Q: The target is a DUF4326 domain-containing protein from Actinomycetes, possibly one domain of a longer chain, and the binder is a nanobody. Residues are numbered sequentially along each chain.
Target sequence: MRTTVIDLHGRRDHPAYDPALNPNVIYIGRYQGWGAGRILLGHPLGNPFSVKRFGLYESLVKYADWLFSDAERVVLARSLRGKTLGCWCLDTRPACHGLIVAAVADDDLGRIAAVLELALEARP
Starting nanobody: QVQLQESGGGLVQAGGSLRLSCAASGSDFSRSIVGWYRQAPGKQREFVAISPPGGTIYAGSVKGRFTISRDNAKNTVYLQMNSLEPEDTAVYYCNVNRNGREYWGQGTQVTVSA

Here is the predicted structure of the unmutated complex.
Amino acid sequence: MRTTVIDLHGRRDHPAYDPALNPNVIYIGRYQGWGAGRILLGHPLGNPFSVKRFGLYESLVKYADWLFSDAERVVLARSLRGKTLGCWCLDTRPACHGLIVAAVADDDLGRIAAVLELALEARP
Amino acid sequence: QVQLQESGGGLVQAGGSLRLSCAASGSDFSRSIVGWYRQAPGKQREFVAISPPGGTIYAGSVKGRFTISRDNAKNTVYLQMNSLEPEDTAVYYCNVNRNGREYWGQGTQVTVSA
Repeated sequence: MRTTVIDLHGRRDHPAYDPALNPNVIYIGRYQGWGAGRILLGHPLGNPFSVKRFGLYESLVKYADWLFSDAERVVLARSLRGKTLGCWCLDTRPACHGLIVAAVADDDLGRIAAVLELALEARP
Repeated sequence: QVQLQESGGGLVQAGGSLRLSCAASGSDFSRSIVGWYRQAPGKQREFVAISPPGGTIYAGSVKGRFTISRDNAKNTVYLQMNSLEPEDTAVYYCNVNRNGREYWGQGTQVTVSA
């Protein structure tokens, strides 16, 4: 049972990928608000470390440390096993915090290092 | 082509300390992600600590007690283990990720007696 990550650009309103309509799709990002009452509530595992501020690699290193520093966050990540995690990151980036969450959910320890390596190799 | 040599394991009483070392031969450590994992009898292997370039990441169960460090000039990663508890008893494995390849050491036994 594999946890996956998808990019929601151009897909958010499609019923198969809409978290409001499909309970197996979990939005893993920060709060997003649009007009006409459309919102995505932020997930507790949303990345608090801005990629714009820190760069992708440093953001994900800080994120992984933050995730593992609290046992409740690890428990929450493991509860997402088998779900599809939605975020906005993979449109333009080779890695995101969702991939770290998916690795923890699947208890795939080597995948955490692989995700960080993708981010490291992508640094300008 | 990366060979890993672990050392520093042994028997220690609860509350004691040990320092593990892992030397890598023939490799450029500066861009590698290095770390320590452990496996106790009858349990799945678990993450302990990793050190990507410029950072450190710890499992919650060891944070504050264990410290990972690296010496890039010596291609060596260390794990300082303080305030050891019987539940820290395990085989500890060194791990290096580099250029899409993963390398493991043979493991070193750490036994913490009550």
How does the starting design sit?

A: In the model it lies mainly against target helices. From CDR1, Arg31 forms a salt bridge with target Glu121, and Ile33 packs against Ala113, Leu116 and Glu117. From CDR2, Pro52 rests on Tyr57 and Val61, Pro53 touches Leu120 while its backbone hydrogen-bonds to Tyr57, and Ile57 covers Ala64 and Asp65. In CDR3, Asn97 meets Ala113, and the backbones of Asn99 and Gly100 hydrogen-bond to Glu117. Framework residues Tyr37, Phe47, Gly60 and Lys63 add contacts around Asp65, Phe68 and Leu109.

Q: How solid are the structures and outcomes?

A: Both are computed by structure prediction, not measured, and no experiment confirms them.

Q: The first trial pairs Arg31Gln in CDR1 with Gly100Ala in CDR3. Stronger binder, weaker binder, or no change?

A: Weaker binder, by prediction, so the parent sequence stays. Arg31 had its salt bridge with target Glu121, and Gly100 its backbone hydrogen bond to Glu117. Neither new residue is placed reliably, and the pair cannot be split into separate effects. Uncharged Gln31 cannot form a salt bridge, which may contribute.

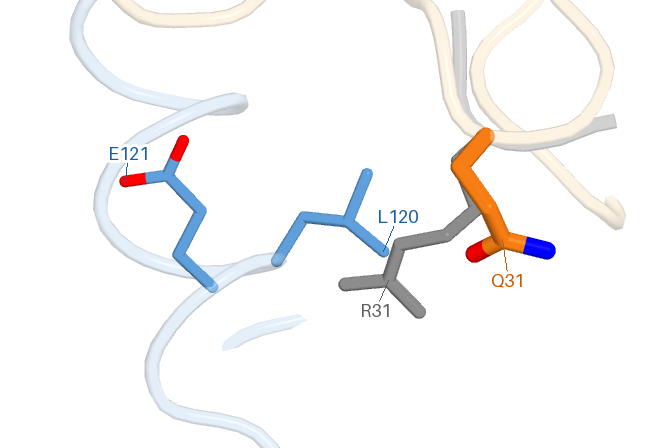
Arg31Gln beside target residues Leu120 and Glu121, with the old side chain gray, the new one orange and the target blue. Each close-up shows one of several predicted models, with close polar atoms joined by dashes; a bond that most other predictions lack is treated as absent in the text.

Q: Next, Pro53Gln in CDR2 with Asn97Leu in CDR3. Does the pair confer improved recognition of the target?

A: No, predicted recognition worsens greatly, and the parent sequence is kept. Pro53 touched target Leu120 and Asn97 touched Ala113; the model gives no trustworthy position for their replacements. Polar Gln53 may suit Leu120 poorly, but Leu97 could equally be at fault.

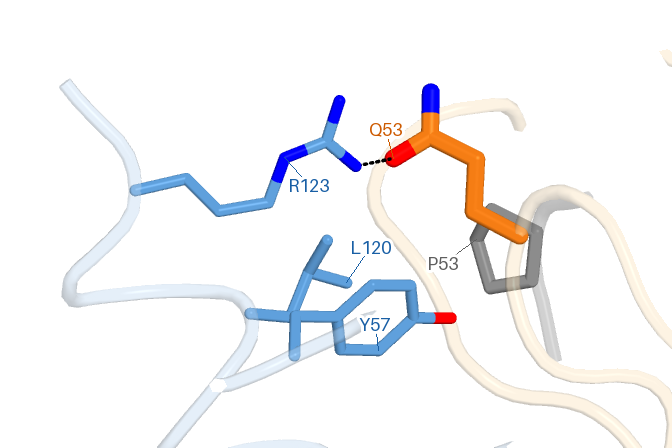
Pro53Gln near target residues Tyr57, Leu120 and Arg123.

Q: Does Glu102Asp, in CDR3, improve affinity for the target?

A: No, predicted affinity is steady, and the substitution is not carried forward. Glu102 made only marginal contact with target Gly110, and Asp102 makes none consistently. The charge is retained on a shorter side chain, at a position that seems to contribute little.

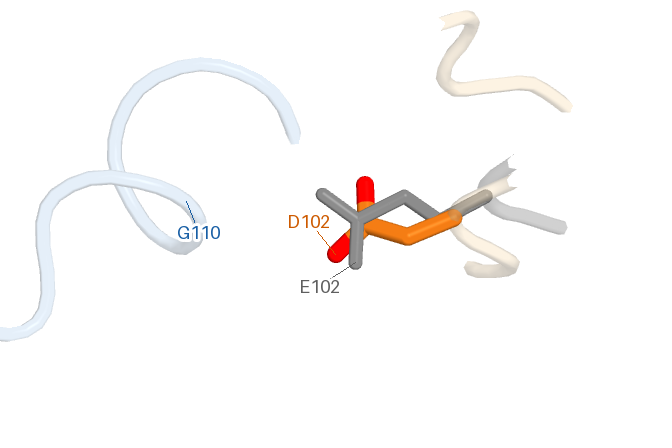
Glu102Asp near target residue Gly110.

Q: Arg31Ser in CDR1 comes with Ile50Val in CDR2. Which bin: stronger, weaker, or no change?

A: Weaker, by prediction; the parent sequence stands. Arg31 again starts from its salt bridge with target Glu121, while Ile50 only grazes Leu116. The new side chains have no dependable placement. Ser31 removes the charge and Val50 trims a nonpolar side chain, but the trial cannot say which matters.

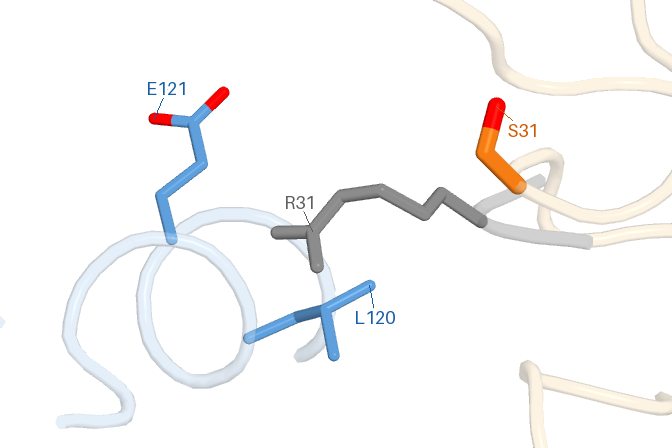
Arg31Ser beside target residues Leu120 and Glu121.

Q: Arg31Glu now stands alone, reversing the charge. Does it confer improved recognition?

A: No; predicted recognition is unaffected, and Arg31 stays in the parent sequence. The salt bridge to target Glu121 gives way to slight contact with Leu120 and Arg123, while binder Tyr37 gains contact with Gly110. That gain may offset the loss. The result also casts doubt on the salt bridge alone explaining the two earlier Arg31 trials.

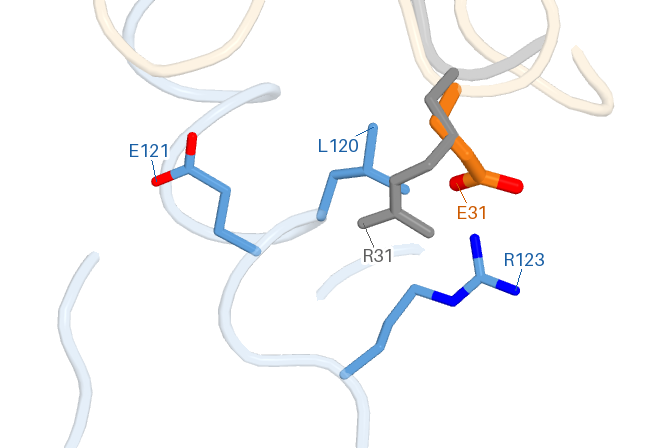
Arg31Glu near target residues Leu120, Glu121 and Arg123.

Q: Ile33His in CDR1 is joined by Pro52Trp in CDR2. Does affinity improve?

A: No, predicted affinity drops sharply, and neither substitution is kept. Ile33 packed on target Ala113, Leu116 and Glu117, and Pro52 on Tyr57 and Val61. The replacements cannot be placed with confidence. A more polar His33 and a much bulkier Trp52 may both fit badly, though their shares are unknown.

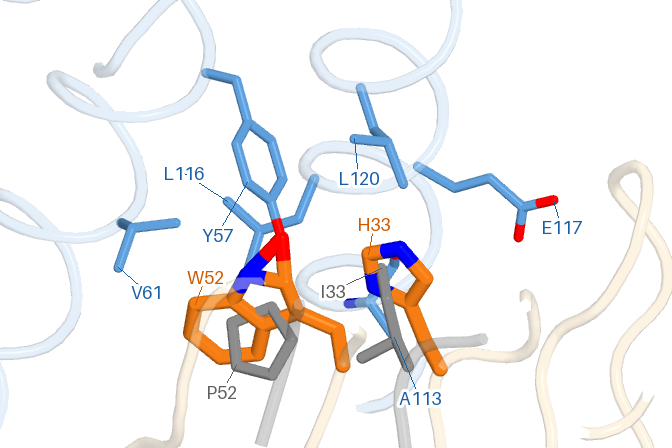
Ile33His and Pro52Trp, with target residues including Tyr57, Val61, Ala113 and Leu116.

Q: Sort Gly55Leu with Tyr58Asn, both in CDR2: stronger, weaker, or no change?

A: Much weaker, by prediction, leaving the parent sequence as it was. Both originals sit at the edge of contact, Gly55 by target Val61 and Tyr58 by Asp65 and Phe68. The new positions are uncertain. Losing the aromatic ring at 58 may hurt, but Leu55 is not cleared.

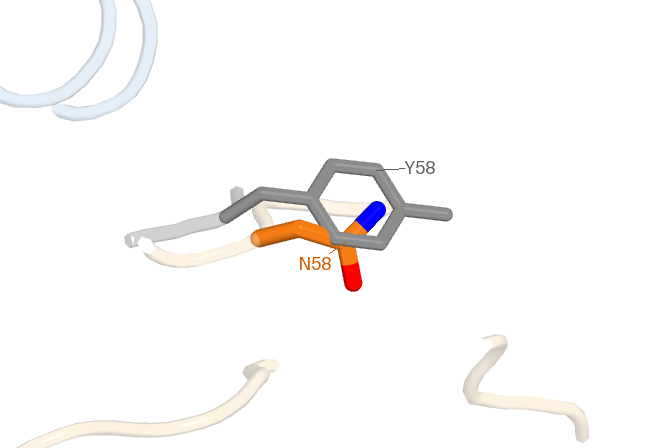
Tyr58Asn, with no target residue close enough to be drawn.

Q: Pro53Asp in CDR2 is paired with Asn97Val in CDR3. Is recognition improved?

A: No, predicted recognition worsens, and the parent sequence holds. Pro53 offered a nonpolar surface to target Leu120, and Asn97 touched Ala113. Neither replacement has a clear pose. A charged Asp53 may be unwelcome beside Leu120, but the effect of Val97 is not isolated.

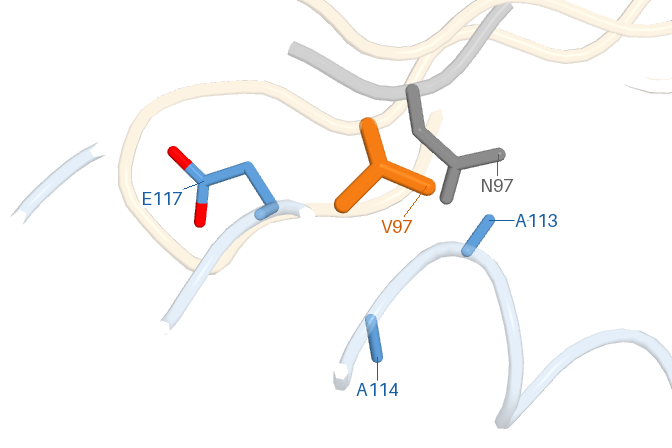
Asn97Val near target residues Ala113, Ala114 and Glu117.

Q: Does Asn99Arg, a single CDR3 substitution, improve affinity?

A: Yes, predicted affinity improves, and Arg99 joins the parent sequence. The backbone hydrogen bond to target Glu117 is unchanged, while Tyr37 loses its packing on Leu109. The listed contacts therefore do not explain the gain; a positive charge near acidic Glu117 may help, although no salt bridge appears.

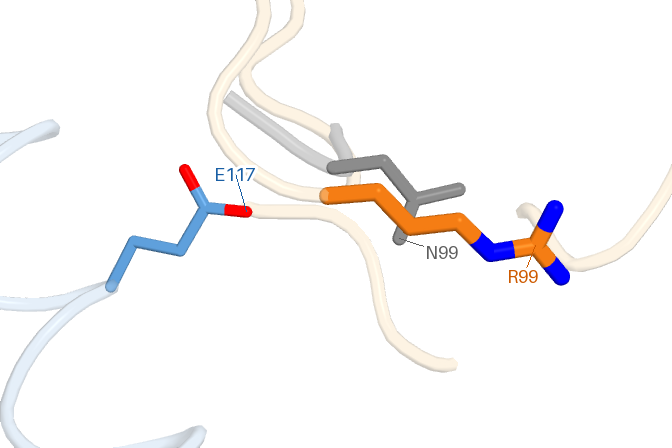
Asn99Arg beside target residue Glu117.

Q: Pro52Phe in CDR2: stronger, weaker, or no change?

A: Much weaker, by prediction, so Pro52 remains. It packs on target Tyr57 and Val61, and Phe52 has no reliable pose there. The larger aromatic side chain may be too bulky for this spot, and here no second substitution clouds the result.

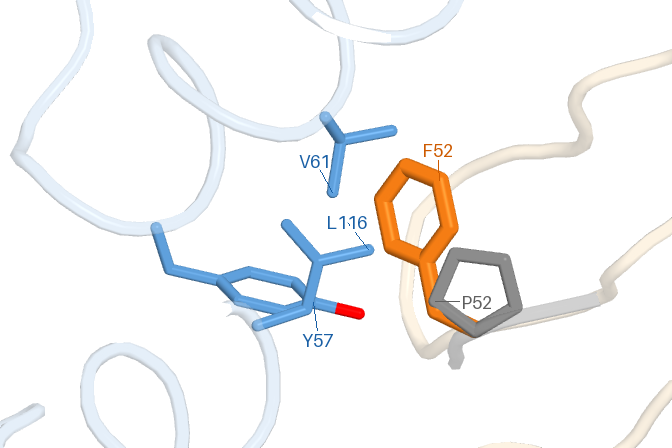
Pro52Phe laid onto the earlier design's pose, with target residues Tyr57, Val61 and Leu116.

Q: Pro53Lys in CDR2 is combined with Arg99Asn, which restores the starting residue in CDR3. Does recognition improve?

A: No, predicted recognition worsens greatly; Pro53 and Arg99 both stay. Pro53 contacts target Leu120 and Arg99 keeps its backbone bond to Glu117, but the replacements are poorly resolved. Undoing a favorable substitution probably costs something, and a charged Lys53 may add to it.

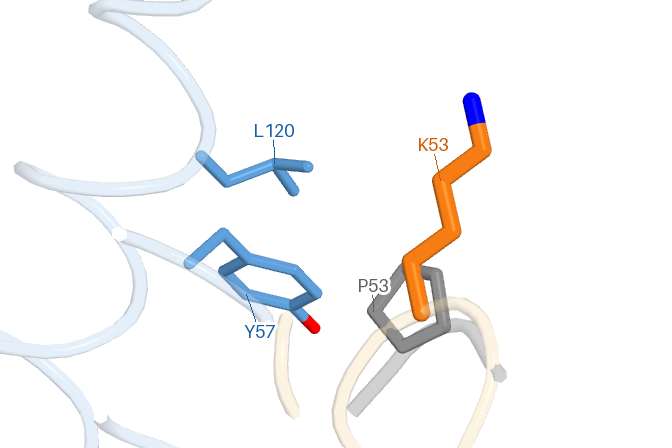
Pro53Lys near target residues Tyr57 and Leu120.

Q: Ile33Arg in CDR1 and Ile57Arg in CDR2 arrive together. Is affinity improved?

A: No, predicted affinity falls steeply, and both isoleucines remain. Ile33 packs on target Ala113, Leu116 and Glu117; Ile57 packs on Ala64 and Asp65. No firm placement exists for either arginine. Putting charge where nonpolar side chains pack is a likely problem, though the two sites are not separated.

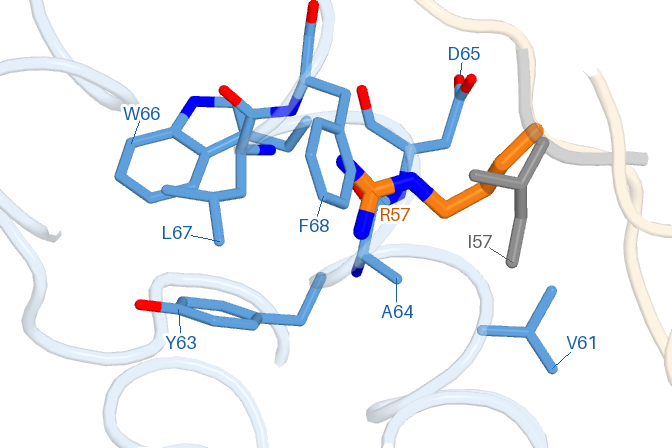
Ile57Arg laid onto the earlier design's pose, with target residues including Val61, Ala64, Asp65 and Phe68.

Q: Within CDR2, Ile50Val is paired with Pro53Tyr. Which bin?

A: Much weaker, by prediction, and the parent sequence is retained. Ile50 lies at the margin of target Ile112, whereas Pro53 touches Leu120 and hydrogen-bonds to Tyr57 through its backbone. The new arrangement is unclear. Tyr53 may be too large, but Val50 shares the trial.

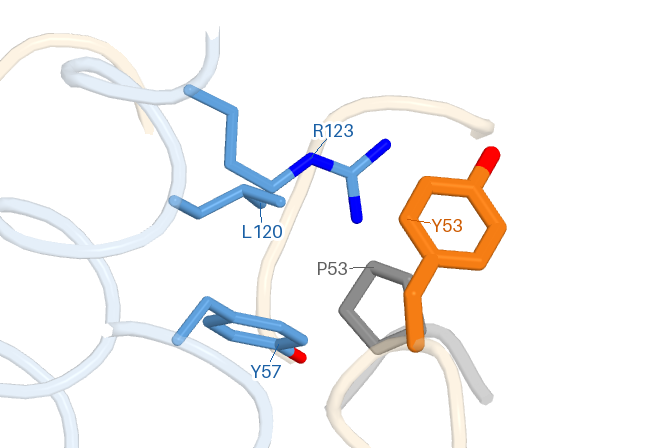
Pro53Tyr near target residues Tyr57, Leu120 and Arg123.

Q: Asn97Arg and Gly100Arg place two arginines in CDR3. Do they confer improved recognition?

A: Yes, predicted recognition improves, and both enter the parent sequence. Asn97 touched only target Ala113; Arg97 packs on Ala113, Ala114 and Glu117 and forms a salt bridge with Glu117. Arg100 keeps the backbone hydrogen bond to Glu117 and adds a salt bridge with Glu121. Opposite charges plausibly account for the gain, shared in unknown proportion.

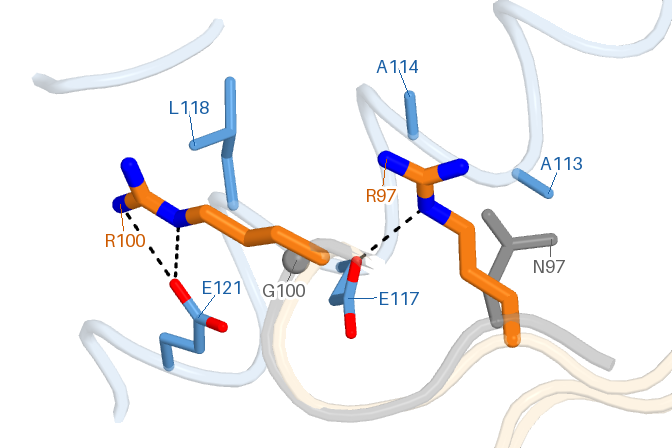
Asn97Arg and Gly100Arg, with target residues including Ala113, Glu117 and Glu121.

Q: Pro52Phe returns, now on the parent sequence with the three CDR3 arginines. Does affinity improve in this setting?

A: No, predicted affinity again drops sharply, and Pro52 stays. It now packs on target Leu116 as well as Tyr57 and Val61, while Phe52 still lacks a credible pose. Excess bulk remains the simplest inference, and the new arginines do not rescue it.

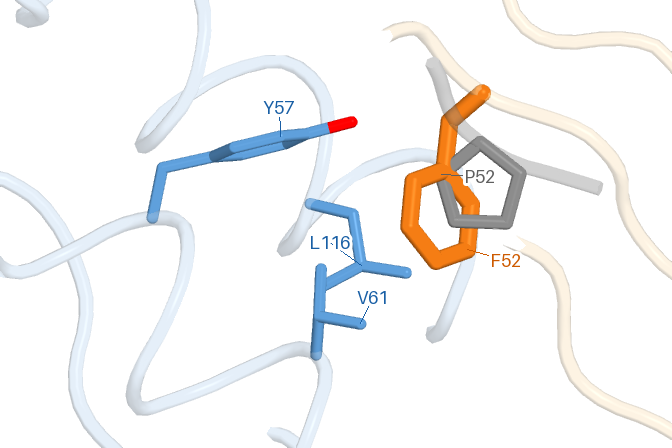
Pro52Phe near target residues Tyr57, Val61 and Leu116.

Q: Ile57Glu in CDR2 goes with Glu102Pro in CDR3. Stronger, weaker, or no change?

A: Much weaker, by prediction; neither is adopted. Ile57 packs on target Ala64 and Asp65, whereas Glu102 has no lasting contact. The replacements are not placed clearly. A charge at 57 may again be unsuitable, but Pro102 could also disturb the loop.

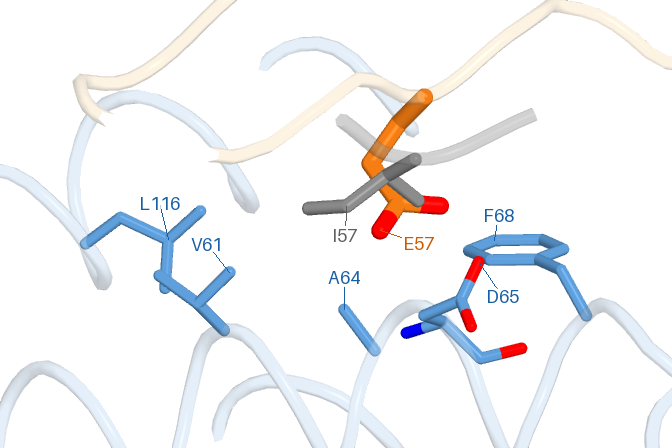
Ile57Glu, with target residues including Val61, Ala64, Asp65 and Leu116.

Q: Pro53Ile and Gly55Tyr both alter CDR2. Is recognition improved?

A: Yes, predicted recognition improves, and both join the parent sequence. Ile53 preserves the contact with target Leu120 and the backbone hydrogen bond to Tyr57. Gly55 barely reached Val61, but Tyr55 packs on both Tyr57 and Val61. Elsewhere, the Tyr37 side chain packs on Leu109 and hydrogen-bonds to its backbone, and Gln44 packs on Arg78, while Phe47 loses Leu109. The added aromatic surface of Tyr55 may help, though Ile53's share is unknown.

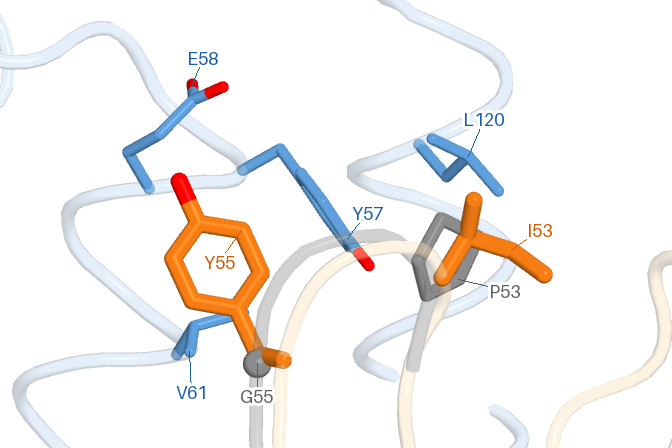
Pro53Ile and Gly55Tyr, with target residues Tyr57, Glu58, Val61 and Leu120.

Q: Ile57Leu and Tyr58Phe are conservative CDR2 substitutions. Does affinity improve?

A: No, predicted affinity drops, and the parent sequence is unchanged. Leu57 retains the packing on target Val61, Ala64 and Asp65. Phe58 stays at the fringe of Asp65 and Phe68, adding slight contact with Ser69. These contacts do not explain the loss.

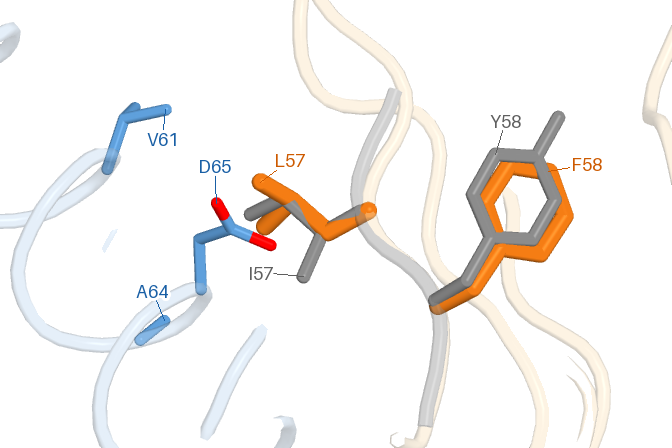
Ile57Leu and Tyr58Phe near target residues Val61, Ala64 and Asp65.

Q: Where does Tyr58Arg, alone in CDR2, belong: stronger, weaker, or no change?

A: Much weaker, by prediction, so Tyr58 stays. Arg58 remains at the edge of target Asp65 and Phe68, but binder Lys63 loses its salt bridge with Asp65. A second positive charge may interfere with that pairing.

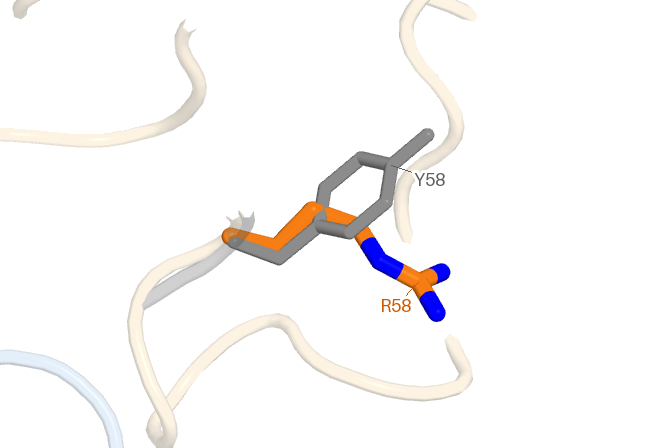
Tyr58Arg, with no target residue close enough to be drawn.

Q: Which design is the overall best?

A: The parent sequence carrying Asn99Arg, Asn97Arg, Gly100Arg, Pro53Ile and Gly55Tyr. It is predicted to bind far better than the starting design, with a confidently modelled interface.
Final nanobody: QVQLQESGGGLVQAGGSLRLSCAASGSDFSRSIVGWYRQAPGKQREFVAISPIGYTIYAGSVKGRFTISRDNAKNTVYLQMNSLEPEDTAVYYCNVRRRRREYWGQGTQVTVSA

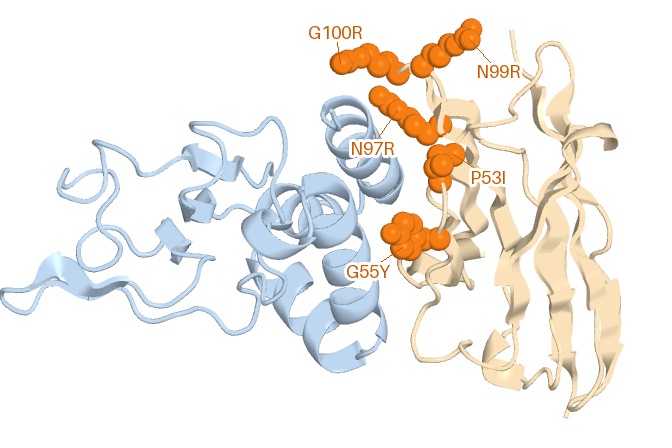
The whole final complex, with the target pale blue, the binder pale orange and the side chains that differ from the start shown as orange spheres.

Q: What does this target want from a binder?

A: The predictions favor positive charge in CDR3 facing the acidic Glu117 and Glu121. Arg99 helps on its own; Arg97 and Arg100 help as a pair, each with a salt bridge. At 31, charge seems less critical, since Arg31Glu alone changes nothing.

They also favor a compact, nonpolar CDR2 surface. Pro52 suits Tyr57, Val61 and Leu116, and Phe52 fails twice alone. Position 53 does well with Ile beside Leu120, while Gln, Asp, Lys and Tyr all appear in losing pairs. Tyr55 adds useful contact, though it is tested only with Ile53. Ile33 and Ile57 look worth keeping: charged or polar replacements coincide with large losses, but always in pairs. Tyr58 is best left alone, most clearly against Arg, and Lys63 should stay free to pair with Asp65.

What to avoid, then, is bulk at 52, charge at 33, 53 or 57, and extra positive charge at 58. Glu102 tolerates Asp, so it offers little leverage.